Side-chain replacements in a minibinder against a Pedobacter nuclease

Target, a Pedobacter nuclease or one domain of it: MNNNILAAMTKLLLGTLYFTETESTFTVTDWGKIPPTELLSKIAARHHSDASHLKQINPADFFDRLVSKVDAADAPMVENAQKIQKFYTYLTENLSSIQVIRVEGNSKIPVLITGYLADGTCVLIETFAVET

Starting binder, 94 residues: SEEERLEKKFREVKNRLDEHKREYKRRKKAFKDFMREQLKKLAKAKGKNRKKVAKKIKDQIDLFKSLERRFLSLAKKKTRKLKRLRREIRRVRS

Co-folded model of the target and the binder:
Amino acid sequence: MNNNILAAMTKLLLGTLYFTETESTFTVTDWGKIPPTELLSKIAARHHSDASHLKQINPADFFDRLVSKVDAADAPMVENAQKIQKFYTYLTENLSSIQVIRVEGNSKIPVLITGYLADGTCVLIETFAVET
Amino acid sequence: SEEERLEKKFREVKNRLDEHKREYKRRKKAFKDFMREQLKKLAKAKGKNRKKVAKKIKDQIDLFKSLERRFLSLAKKKTRKLKRLRREIRRVRS
Repeated sequence: MNNNILAAMTKLLLGTLYFTETESTFTVTDWGKIPPTELLSKIAARHHSDASHLKQINPADFFDRLVSKVDAADAPMVENAQKIQKFYTYLTENLSSIQVIRVEGNSKIPVLITGYLADGTCVLIETFAVET
Repeated sequence: SEEERLEKKFREVKNRLDEHKREYKRRKKAFKDFMREQLKKLAKAKGKNRKKVAKKIKDQIDLFKSLERRFLSLAKKKTRKLKRLRREIRRVRS
């Protein structure tokens, strides 16, 4: 079950880019059984940071921004946006407690998308933004 | 001090612009390598497979052109920002 969902997410994200001042890819990781109350502290530790630097973003808003400002005449950007929308639909169908978290502080900004499988496994989807 | 803050910001933007140029060079090289391989495949391809290879080539050309437009736009914005920061530093020093 878990391997199939992670494999499907990885396949949906294949060739998909996150556009900021760079073009980054997404990774999918089985992050194991993490109590929800420990999630933010574990995110901060992963990036050698602390809770005061974590910024939570509404997941629907995050994904809407990725798909809403695409020039309809730019076919590659439209295709990428369609992949992102399909991926978000898959997330909402298969994960609970979806969060989007930015680790602020530097011009390279880790972006973590987390959610839980029915068995309590935390799935981590990770990328980064560059903003100067 | 204000001068130190501005100088730090200038270095950050300059470093990012330089990295952005290096990223573009790598992407252009990868695109040229991809095109070389796909043109070899196109020369040998027939029927339905030829159409698949041709579409893959067209899609990658369109993608590279889209990414190139993004690079040029961002490079211009960062160049303008560096000019503004240089003027601000000069003003603070005077």

The site consists mostly of target loops. Binder helix 1 lays Arg16 against target Glu21, Val130 and Thr132. On helix 2, Ser66 meets target Asp74 and Pro76, while Arg69, Arg70 and Lys78 form salt bridges with target Asp74, Glu23 and Glu21, respectively.

All structures and outcomes here are computed predictions, not measurements. Each mutant is built from and compared with the reference, the best design so far. Residues belong to the binder unless marked as the target's.

1. Q: Does arginine in place of Ser66 undermine predicted binding? A: Yes, severely. Serine hydrogen-bonds to target Asp74 and rests against target Pro76, whereas the mutant has no reliable bound model. Arginine may be too long for this spot.

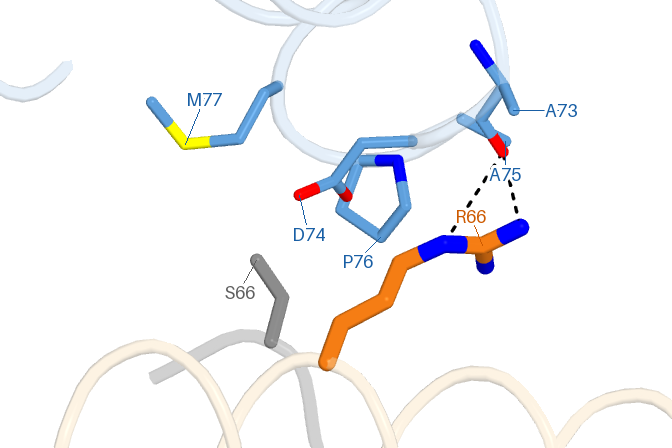
Arginine (orange) in place of Ser66 (gray), near target Asp74 and Pro76 (blue). Throughout, dashed lines are the polar contacts of just the one model drawn; some don't hold up in repeat predictions, and the text doesn't count them.

2. Q: What is the verdict on tyrosine in place of Asp62, asparagine in place of Ser66 and histidine in place of Lys78? A: Very unfavourable; predicted binding plunges. The old residues reach target Asp74, Pro76, Glu21 and Thr132. The mutant cannot be placed with confidence, and no single replacement can be blamed.

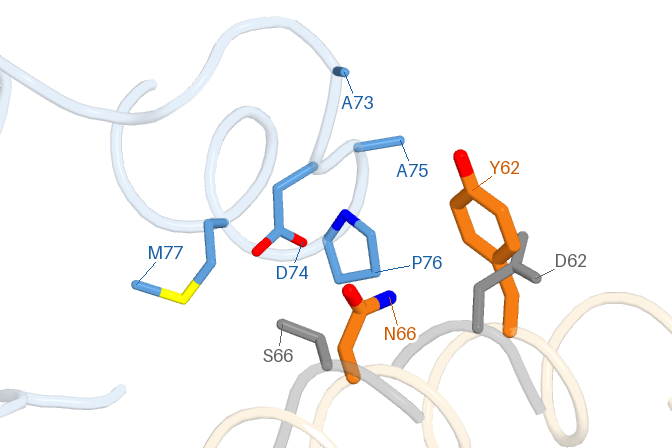
Asparagine in place of Ser66 and tyrosine in place of Asp62, near target Asp74 and Pro76.

3. Q: What is tyrosine in place of Gln38 likely to do to predicted binding? A: Enhance it, and this mutant becomes the reference. Neither side chain steadily touches the target, so the cause is unclear. Elsewhere, Val13 and Lys81 gain contact with target Thr132, and His20 with target Glu21, while Leu67 loses packing.

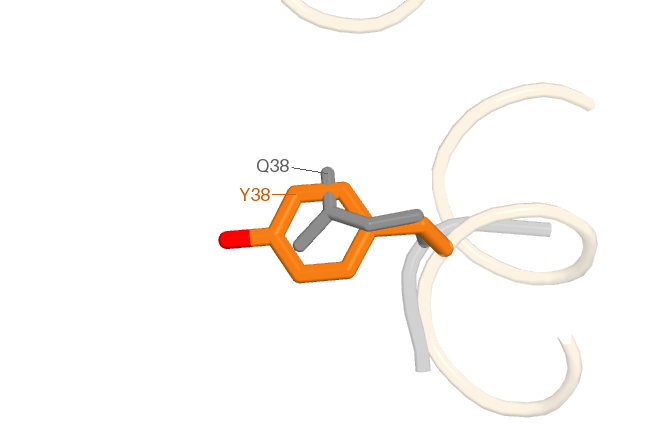
Tyrosine in place of Gln38, with the old binder overlaid on the new pose.

4. Q: Is predicted binding lower or higher with phenylalanine in place of Arg16 and serine in place of Leu63? A: Higher, and both carry forward. Phenylalanine trades a hydrogen bond to the backbone of target Glu21 for packing against that residue, and still covers target Val130 and Thr132. Serine loses most of leucine's contact with target Pro76, so the nonpolar ring is the likelier contributor, though neither replacement is tested alone.

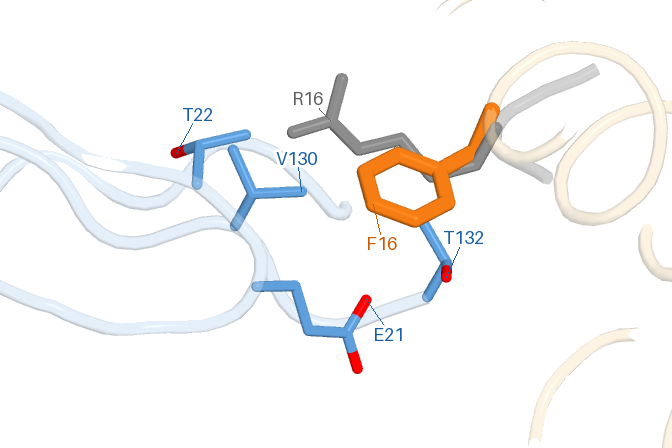
Phenylalanine in place of Arg16, near target Glu21, Val130 and Thr132.

5. Q: Would proline in place of Phe16 give a stronger or weaker binder? A: Far weaker, by prediction. The ring that covers target Val130 is gone, and no convincing complex emerges. Proline lacks a backbone amide hydrogen and probably also disrupts helix 1.

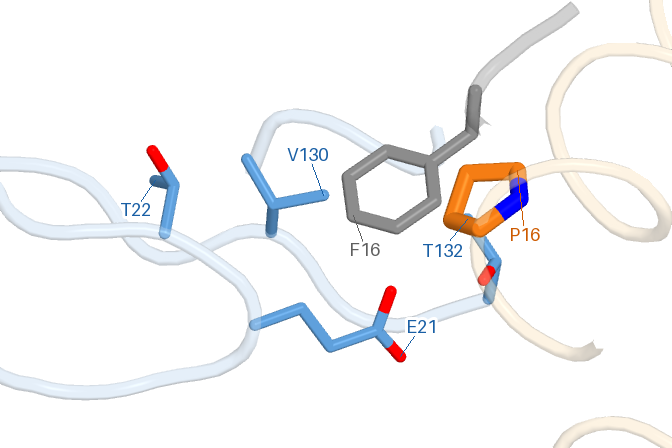
Proline in place of Phe16, near target Glu21, Val130 and Thr132.

6. Q: Is aspartate in place of Lys77 an upgrade? A: No, it is a sideways move in predicted binding, and the reference stays. Neither residue holds a target contact, which may explain why reversing the charge matters little.

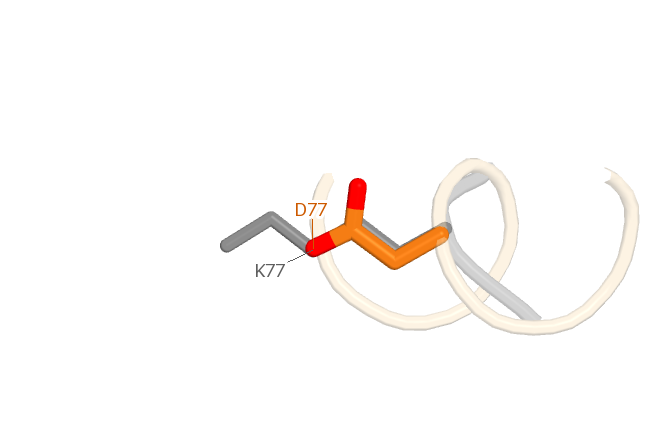
Aspartate in place of Lys77.

7. Q: Do valine in place of Phe16, tryptophan in place of Tyr38 and alanine in place of Ser63 undermine the reference? A: Yes, predicted binding falls. Valine still touches target Thr132 but misses target Glu21 and Val130. Contacts at positions 38 and 63 are unchanged, so valine's short reach is a plausible, unproven cause.

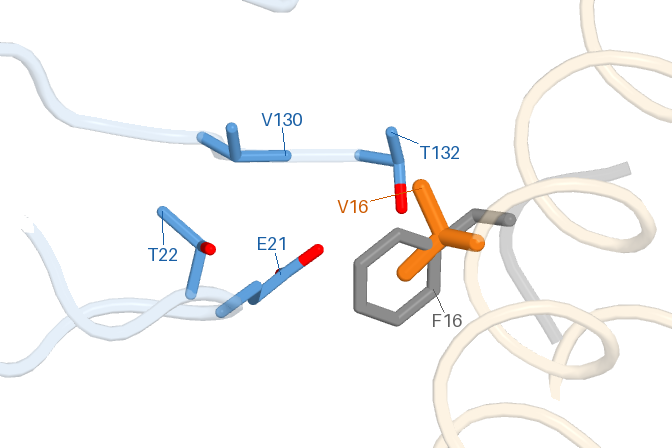
Valine in place of Phe16, near target Glu21, Val130 and Thr132.

8. Q: What is the verdict on threonine in place of Phe16 and asparagine in place of Lys78? A: Unfavourable; predicted binding drops steeply. No trustworthy pose remains. Losing both the ring and the positive charge probably loosens the hold on target Glu21 and Thr132.

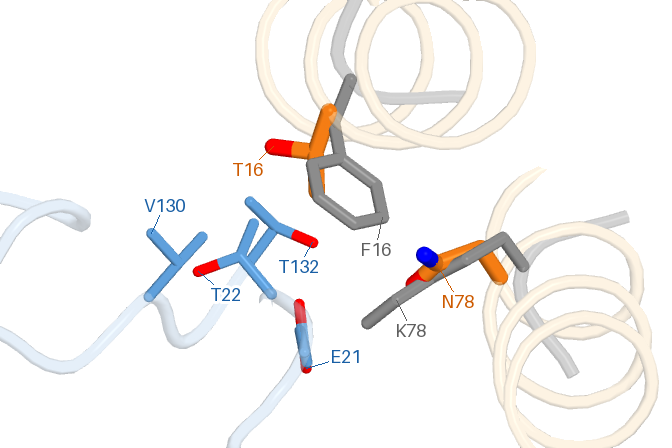
Threonine in place of Phe16 and asparagine in place of Lys78, overlaid on the earlier pose near target Glu21 and Thr132.

9. Q: What are isoleucine in place of Asp62, threonine in place of Ser66 and valine in place of Leu74 likely to do? A: Diminish predicted binding. The old contacts survive, and threonine adds packing with target Asp74 and Met77, so contacts do not explain the decline. All three new side chains are beta-branched, which may strain helix 2.

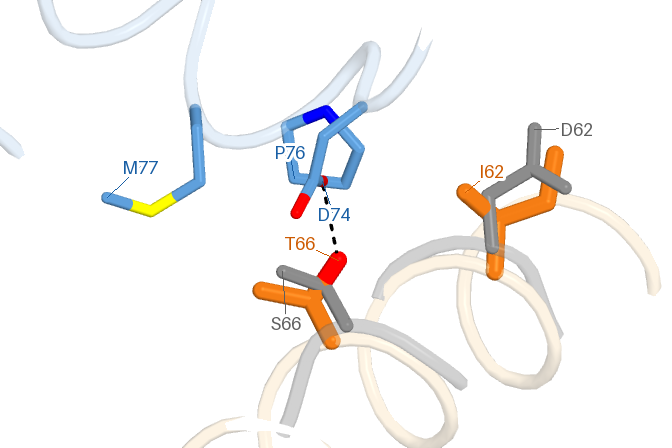
Threonine in place of Ser66 and isoleucine in place of Asp62, near target Asp74, Pro76 and Met77.

10. Q: Is predicted binding lower or higher with alanine in place of Leu74 and glutamine in place of Lys78? A: Much lower. Alanine still meets target Glu21, but neutral glutamine loses lysine's salt bridge there and its hydrogen bonds to target Thr132. Phe16 also leaves both residues. This suggests that lysine matters, though alanine may share the blame.

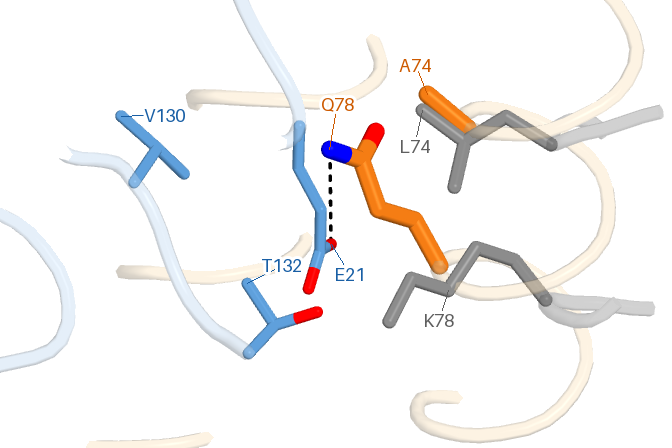
Glutamine in place of Lys78 and alanine in place of Leu74, near target Glu21 and Thr132.

11. Q: Would leucine in place of Phe16, leucine in place of Ser63 and lysine in place of Arg80 give a stronger or weaker binder? A: Stronger, as modelled, and all three enter the reference. Leu16 keeps target Val130 but exchanges target Glu21 and Thr132 for target Ser107 and Lys108. Leu63 regains packing with target Pro76, while position 80 still makes no steady contact. Lys8, Lys9 and Glu19 gain polar links to target Asn106, Ser107 and Lys108, perhaps outweighing the salt bridge that Lys78 loses.

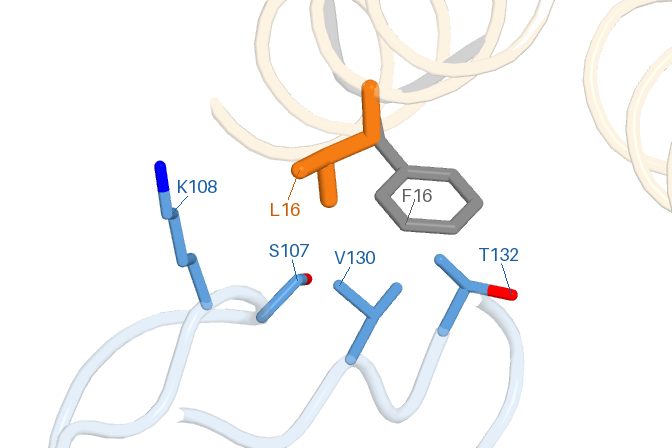
Leucine in place of Phe16, near target Ser107, Lys108 and Val130, with the old binder overlaid on the new pose.

12. Q: Is alanine in place of Leu63 an upgrade? A: No, it is a large predicted downgrade. Alanine only grazes target Pro76, whose nonpolar ring leucine covers. That packing seems important in this reference, although mutant 4 advances without it.

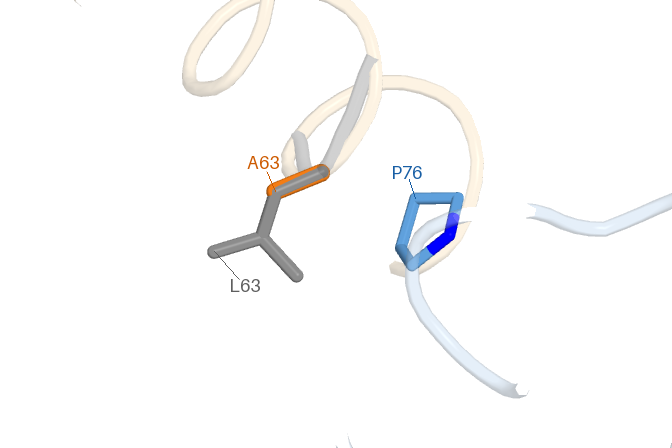
Alanine in place of Leu63, beside target Pro76.

13. Q: Do glutamate in place of Leu16, tyrosine in place of Leu63 and methionine in place of Arg70 undermine predicted binding? A: Yes, badly. No dependable complex is found. Methionine cannot reproduce arginine's salt bridge to target Glu23, and glutamate brings charge to a position facing nonpolar target Val130, but the three effects cannot be separated.

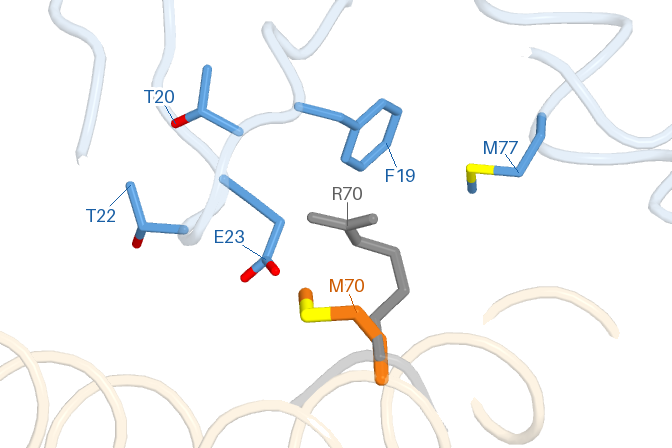
Methionine in place of Arg70, overlaid on the earlier pose near target Phe19, Thr20 and Glu23.

14. Q: What is the verdict on arginine in place of Glu19? A: Unfavourable; predicted binding goes down. Glutamate forms a salt bridge with target Lys108, whereas arginine finds no steady partner. This positively charged spot apparently prefers an acid opposite it.

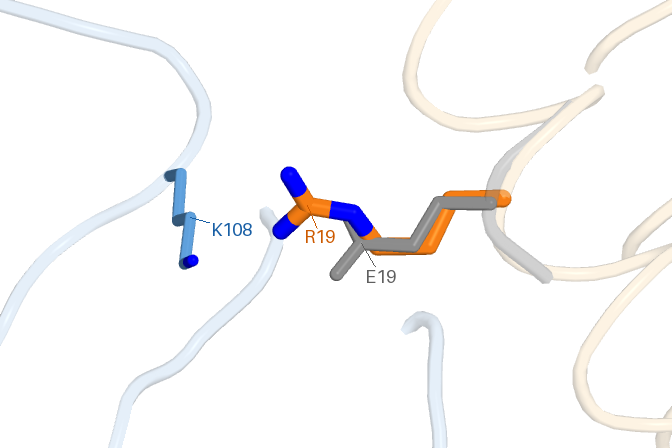
Arginine in place of Glu19, near target Lys108.

15. Q: What are tyrosine in place of Leu16, tryptophan in place of Leu67 and tyrosine in place of Leu74 likely to do? A: Diminish predicted binding. Tyr16 keeps target Val130, but helix 1 loses links to target Asn106, Ser107 and Lys108. Trp67 swaps packing with target Leu17 and Phe19 for a hydrogen bond to target Glu23, while Tyr74 retains target Glu21. Together, the larger rings may shift the fit.

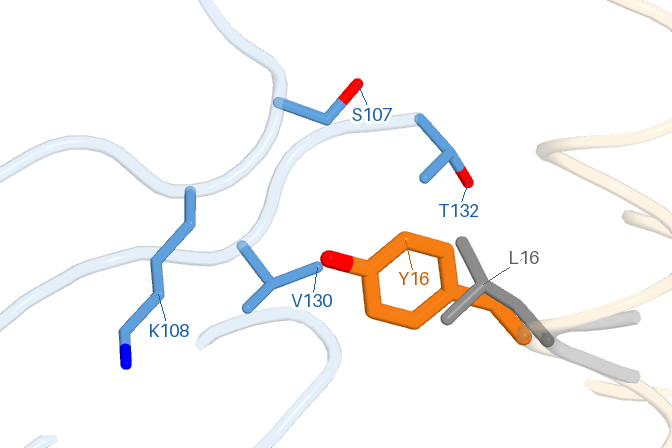
Tyrosine in place of Leu16, near target Lys108, Val130 and Thr132, with the old binder overlaid on the new pose.

16. Q: Is predicted binding lower or higher with tyrosine in place of Leu63? A: Far lower. Tyrosine still lies against target Pro76, but Leu67 loses target Leu17 and Phe19. The bulkier side chain may prop that neighbouring patch apart.

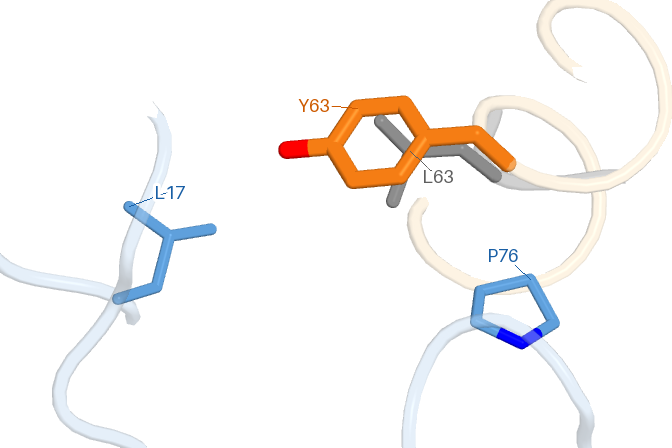
Tyrosine in place of Leu63, near target Leu17 and Pro76.

17. Q: Would asparagine in place of Lys81 give a stronger or weaker binder? A: Neither; predicted binding is comparable, and the reference stays. Lysine leans on target Thr132 and asparagine scarcely reaches it, so this contact appears dispensable.

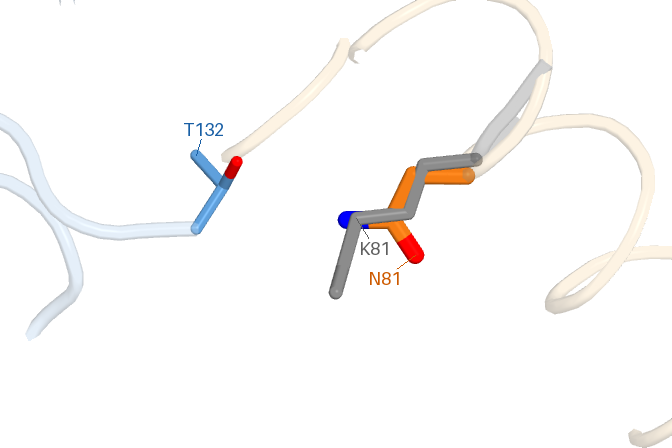
Asparagine in place of Lys81, near target Thr132.

18. Q: Are asparagine in place of Leu16, valine in place of Ser66 and serine in place of Leu67 an upgrade? A: No, they are a large predicted downgrade. Asn16 leaves leucine's partners for target Thr132, Val66 loses the hydrogen bond to target Asp74, and Ser67 gives up packing with target Leu17 and Phe19. Any of these losses could contribute.

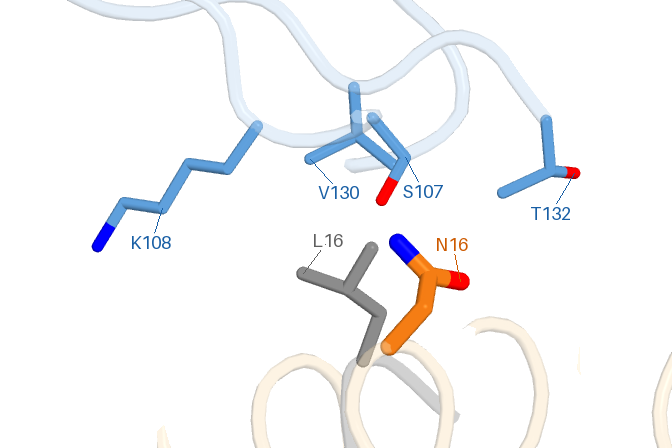
Asparagine in place of Leu16, near target Ser107, Lys108, Val130 and Thr132.

The best design is mutant 11, predicted to bind far better than the start, with a confidently modelled interface. It carries leucine in place of Arg16, tyrosine in place of Gln38 and lysine in place of Arg80.

Final binder: SEEERLEKKFREVKNLLDEHKREYKRRKKAFKDFMREYLKKLAKAKGKNRKKVAKKIKDQIDLFKSLERRFLSLAKKKTKKLKRLRREIRRVRS

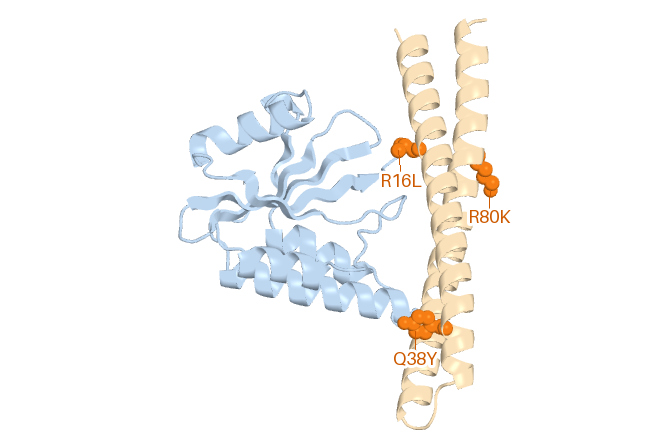
The final complex, with the target pale blue, the binder pale orange and side chains that differ from the start as orange spheres.

Against this target, the predictions favour medium-sized nonpolar side chains for packing: Leu16 by target Val130 and Lys108, Leu63 on target Pro76, and probably Leu67 on target Leu17 and Phe19. They also favour small, polar Ser66 by target Asp74 and acidic Glu19 opposite target Lys108. Basic Arg70 and Lys78, facing target Glu23 and Glu21, look worth keeping, though neither is replaced alone. Tyr38 helps without a steady contact, while positions 77 and 81 tolerate the replacements tried.

The predictions argue against proline at position 16, arginine at 19 or 66, and alanine or tyrosine at 63. Short or acidic side chains at 16 also fare poorly, though they are tested only in combination.